Antibody recognition of a DUF2249 domain-containing protein

A surface that sets greasy side chains beside charged ones poses an awkward problem, because a binder must cover the former without stripping the latter of water and leaving them unpaired. The DUF2249 domain-containing protein of a Vulcanimicrobiota bacterium presented such a surface to an antibody Fv. All structures and binding outcomes here were computational predictions, and none was tested by experiment.

Target: MDNQKRIVRLDNRGLAPPEPMMRILTTIEDFDRDTILVANMDREPIFLFAELHDRGFAYSCDPEIGGGYLLKVYRE

Starting Fv: VH: EVQLVQSGAEVKKPGESLKISCRGSGYDFAAYFLGWVRQMPGKGLEWMGIIFIFFDITRYSPSFQGQVTISADKSINTAYLQWSSLKASDTAMYYCARVDEYVSRPPDDKEYWGQGTLVTVSS VL: DIQMTQSPSSLSASVGDRVTITCRASQSIKKYLNWYQQKPGKTPKLLIYAASNLQSGVPSRFSGSGSGTDFTLTISSLQPEDFATYYCQQIGPNGQISFGQGTKVEIK

Numbering runs sequentially along each chain, and antibody residues are marked heavy or light. The target's helices displayed nonpolar M21, M22, L25, I46 and F47 near acidic E51 and D54, while its loops supplied P17, P18 and the charged run D42, R43 and E44. Each trial was compared with the parent sequence, the best design up to that point.

The first trial, light Y32D, replaced a CDR-L1 tyrosine that hydrogen-bonded to target E44 and lay against I46. It underperformed in silico. The variant could not be placed reliably on the target, perhaps because aspartate removed the ring and brought negative charge toward E44.

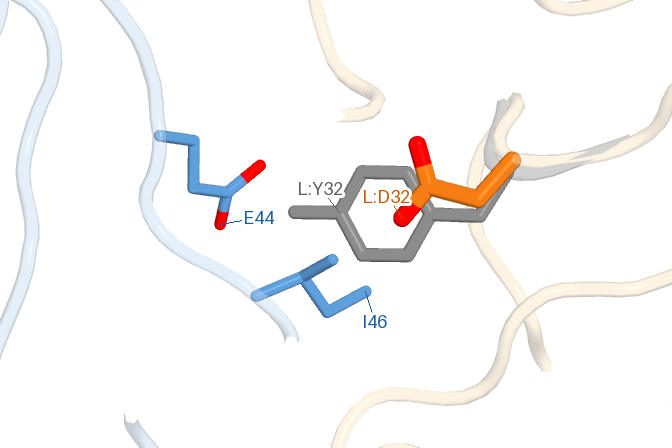
Light Y32D near target E44 and I46, with the old side chain gray, the new one orange and target residues blue. In every panel, a dashed line is a polar contact in that particular model; a bond that most other predictions lack is treated as absent in the text.

Heavy F52Q/light P93I altered a phenylalanine resting on target M21 and a proline grazing I46, F49 and A50. The pair was predicted to be beneficial and became the parent sequence. The glutamine only brushed P18, while the isoleucine met I46 and formed a backbone hydrogen bond with A50. That bond may have helped, but neither swap was tested alone.

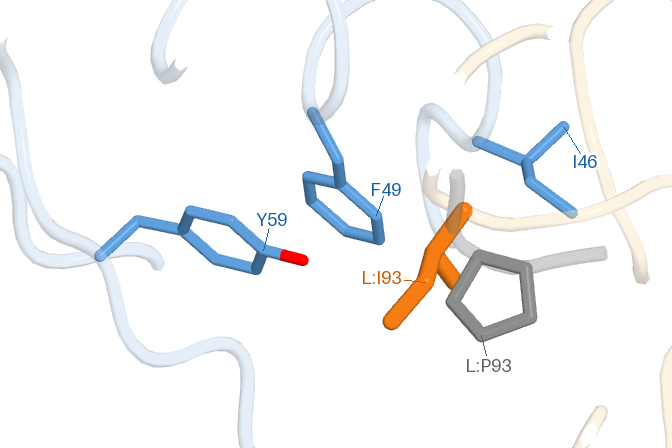
Light P93I with target I46, F49 and Y59.

In heavy F55I/S104L, the outgoing phenylalanine covered target P18, M21 and M22, and the serine touched R43. The result was predicted to be neutral, so the parent stayed. Isoleucine kept the same partners, suggesting that an aliphatic group could serve there. Leucine scarcely reached R43, and heavy D100 lost its salt bridge to that arginine.

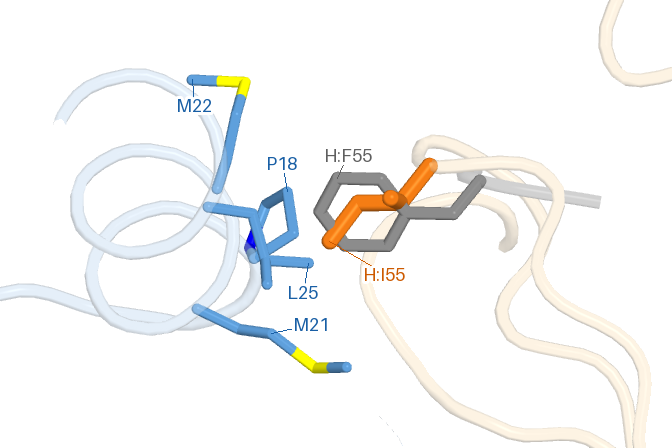
Heavy F55I with target P18, M21, M22 and L25.

Heavy D100S removed the CDR-H3 aspartate that paired with target R43. It outperformed the parent in silico and was carried forward. Serine made only glancing contact with F47, but neighboring heavy E101 gained a backbone hydrogen bond to that residue. A better-seated loop may have been worth more than the salt bridge.

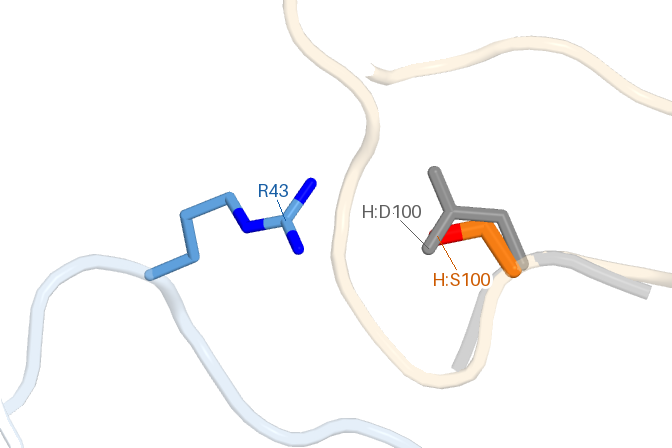
Heavy D100S with target R43.

Heavy Y32L/light Y32W exchanged two tyrosines, the heavy one lying on target P17 and the light one engaging E44 and I46. This combination was predicted to be deleterious. Leucine still reached P17 and tryptophan still reached I46, but the E44 hydrogen bond vanished, as did the bond from heavy E101 to F47. Loss of the light-chain hydroxyl was a plausible cause, although the blame could not be divided.

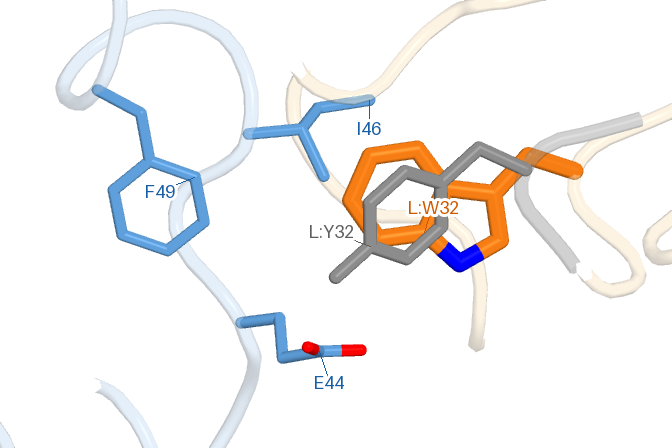
Light Y32W with target E44, I46 and F49.

Heavy V103M lengthened a residue that leaned on target E44 and shared a backbone hydrogen bond with it. The swap underperformed in silico. Methionine preserved the bond and moved its side-chain contact to I46, a reasonable partner, so the contacts did not explain the decline.

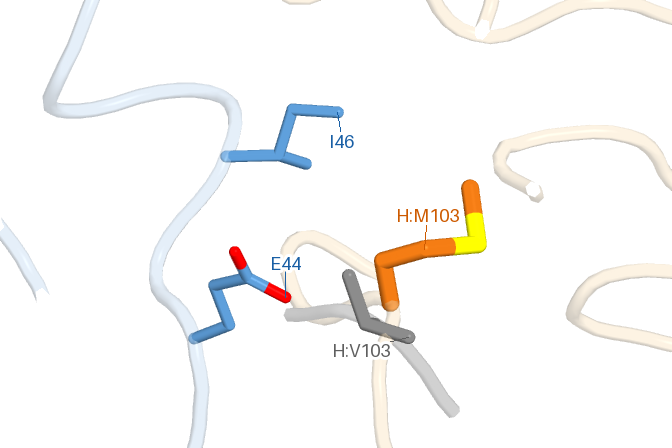
Heavy V103M with target E44 and I46.

Light G92V added a side chain where glycine had just skimmed target I46. The predicted effect was deleterious. Valine found no lasting partner, though light I93 now touched F49. CDR-L3 may have depended on the backbone freedom of glycine.

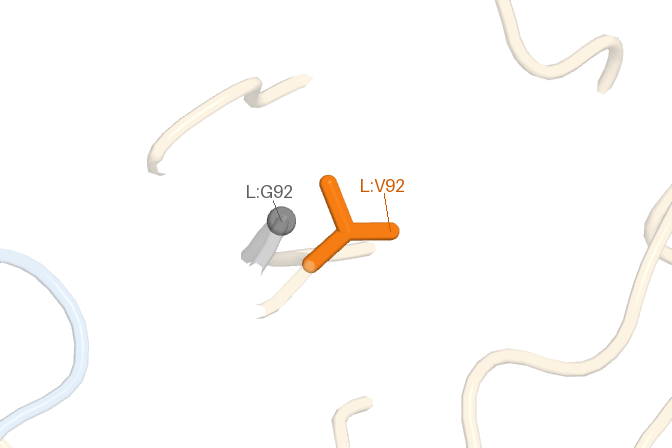
Light G92V, with no target residue near enough to be drawn.

Heavy F33W/F55V/R59N changed a ring on target M21 and F47, a ring spanning P18, M21, M22 and L25, and an arginine salt-bridged to E51 and D54. The variant underperformed in silico. Tryptophan retained its partners, but valine held only M21 and asparagine formed no salt bridges. Thinner nonpolar cover and lost charge pairing could each have contributed.

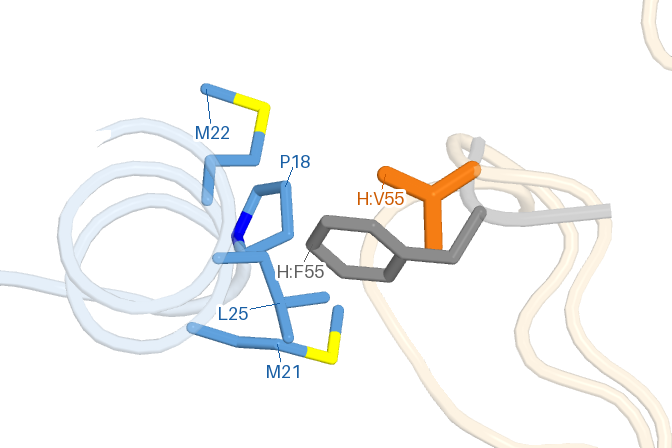
Heavy F55V with target P18, M21, M22 and L25.

Heavy Y32E/F55E/R59I replaced the tyrosine on target P17, the phenylalanine over the methionine patch and the arginine paired with E51 and D54. It was predicted to be strongly deleterious, and no dependable binding geometry emerged. Acids facing nonpolar surface, together with the loss of a complementary positive charge, probably accounted for this.

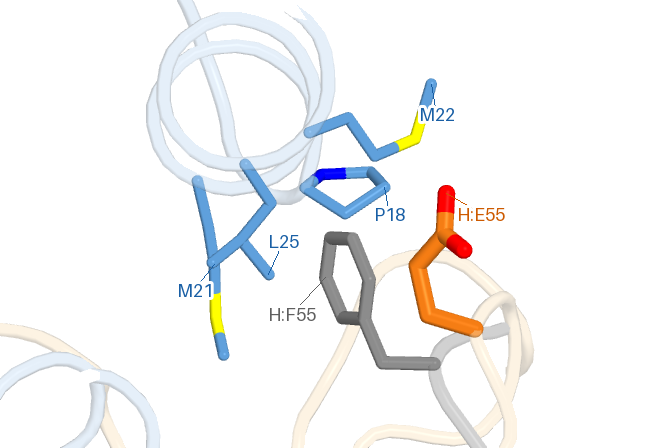
Heavy F55E with target P18, M21, M22 and L25.

Heavy F54L/Y102D took away one ring from target P18 and M22 and another from R43, E44 and P45. These swaps underperformed in silico. Leucine kept only P18, aspartate traded broad contact for a salt bridge to R43, and heavy E101 lost its backbone bonds to I46 and F47. The new ion pair apparently could not offset those losses.

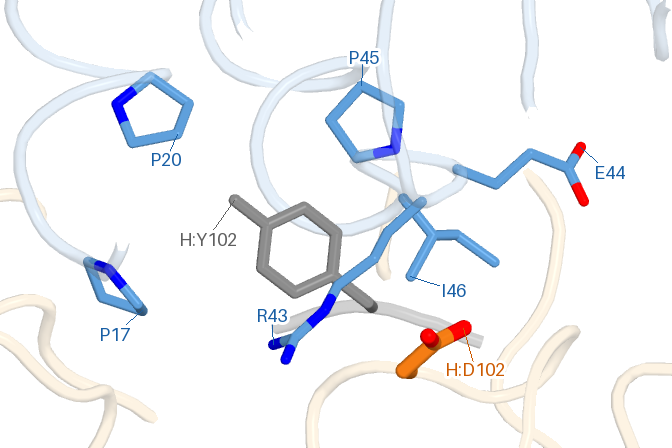
Heavy Y102D with target P17, P20, R43, E44, P45 and I46.

Heavy F55D changed only the ring over target P18, M21, M22 and L25. It underperformed by a wide margin in silico. Aspartate made no persistent contact, and heavy A31, Y32 and F33 lost their hold on P18, P17 and M21, respectively. Since isoleucine had been tolerated, the likely fault was a charge that this greasy patch could not solvate.

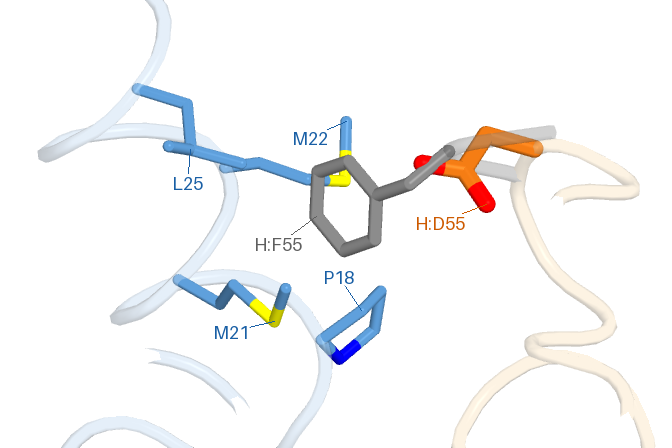
Heavy F55D with target P18, M21, M22 and L25.

Heavy P106R replaced a CDR-H3 proline that had no regular target partner. Predicted to be beneficial, it entered the parent sequence. Arginine formed a salt bridge with target D42, and light I91 gained contact with F47. Reaching an unused acid seemingly outweighed both the nearby like charge of R43 and the loss of the bond between heavy E101 and F47.

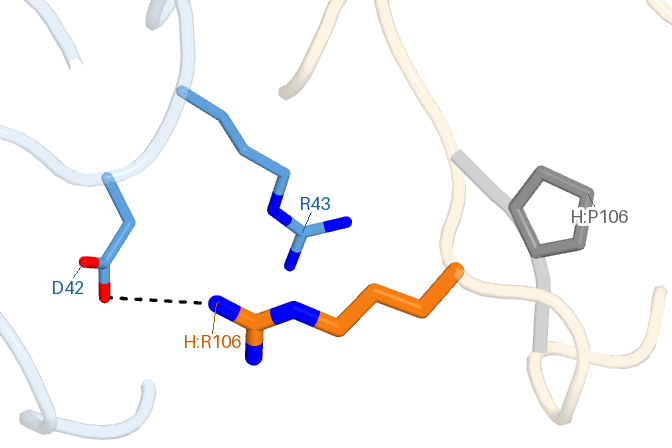
Heavy P106R with target D42 and R43.

Heavy I53P/V103M/light I93P changed two isoleucines that by then lacked stable target contact, along with the valine on E44 and I46. The set outperformed the parent in silico and was retained. Heavy P53 stayed clear of the target, the restored light P93 grazed it, and heavy M103 lay on I46 with its backbone bond to E44 intact. Heavy E101 regained its bond to F47, while heavy Y102 and S104 picked up E44 and R43. Because the methionine had fared poorly alone in an earlier parent, the gain may have come from the prolines or the altered context.

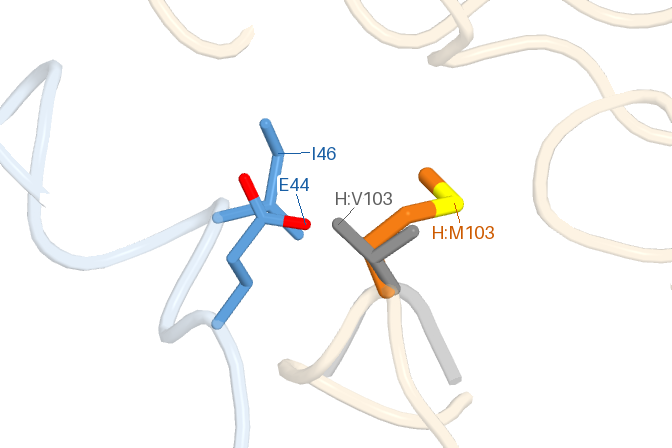
Heavy V103M with target E44 and I46.

Heavy Y32E, this time alone, replaced the ring on target P17. The swap was predicted to be deleterious. Glutamate hardly met the proline, and several CDR-H3 contacts lapsed, including the backbone bond to F47. An aromatic face probably suited the proline ring better than a carboxylate did.

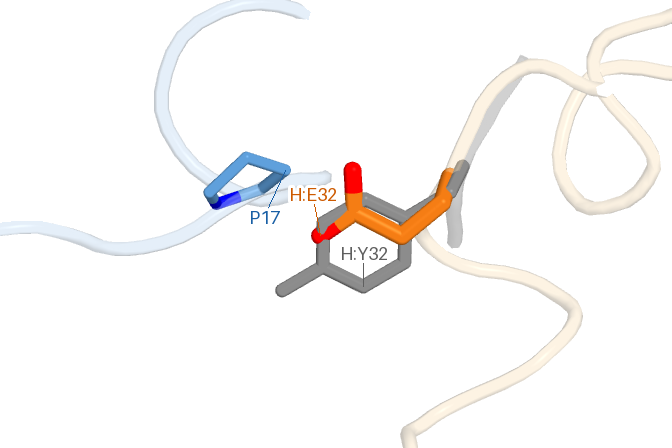
Heavy Y32E with target P17.

Heavy S104V altered a serine that now touched target R43 and hydrogen-bonded to Y69. It underperformed in silico. Valine made only faint contact with either, and the backbone bond to F47 again disappeared. The missing hydroxyl may have mattered here, whereas leucine had been tolerated, alongside another swap, in a parent without the Y69 bond.

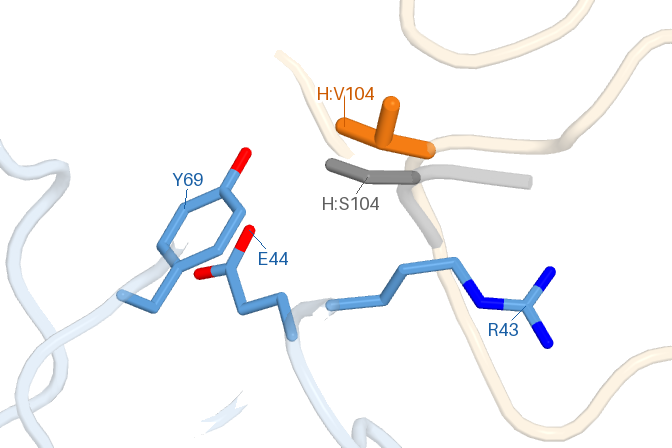
Heavy S104V with target R43, E44 and Y69.

Heavy A31F enlarged an alanine nestled against target P17 and P18. The change was predicted to be neutral and was not kept. Phenylalanine touched only P18, heavy S104 lost Y69, and heavy D109 gained R43. The added bulk appeared merely to redistribute contacts.

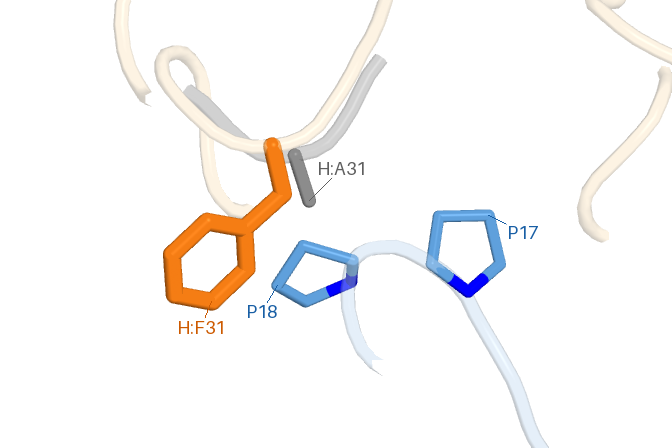
Heavy A31F with target P17 and P18.

The best design carried heavy F52Q/I53P/D100S/V103M/P106R, with the light chain back at its original sequence. It far outperformed the starting Fv in silico, and its interface was modelled with confidence.

Final Fv: VH: EVQLVQSGAEVKKPGESLKISCRGSGYDFAAYFLGWVRQMPGKGLEWMGIIQPFFDITRYSPSFQGQVTISADKSINTAYLQWSSLKASDTAMYYCARVSEYMSRRPDDKEYWGQGTLVTVSS VL: DIQMTQSPSSLSASVGDRVTITCRASQSIKKYLNWYQQKPGKTPKLLIYAASNLQSGVPSRFSGSGSGTDFTLTISSLQPEDFATYYCQQIGPNGQISFGQGTKVEIK

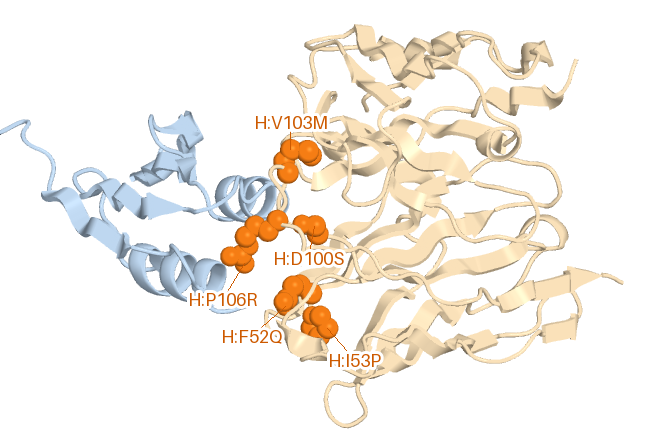
The whole final complex, with the target pale blue, the binder pale orange and side chains that differ from the start as orange spheres.

The predictions favored nonpolar cover for the target's prolines and methionines: a sizeable hydrophobic side chain at heavy 55, tyrosine at heavy 32 and, on less direct evidence, phenylalanine at heavy 54. Target F47 was enclosed by heavy F33, I50 and V99 and light I91 and I97, most of which were never varied. The target's acids were matched by heavy R106 at D42, heavy R59 at E51 and D54, and the hydroxyl of light Y32 at E44.

In CDR-H3, the favored design kept backbone bonds from heavy E101 and M103 to the target's E44 to F47 stretch, with tyrosine at heavy 102 and small polar serines at heavy 100 and 104. The models disfavored acids at heavy 55, heavy 32 and light 32, as well as valine at light 92. A salt bridge to target R43 was no guarantee of better predicted binding, particularly when it came at the expense of packing or backbone hydrogen bonds.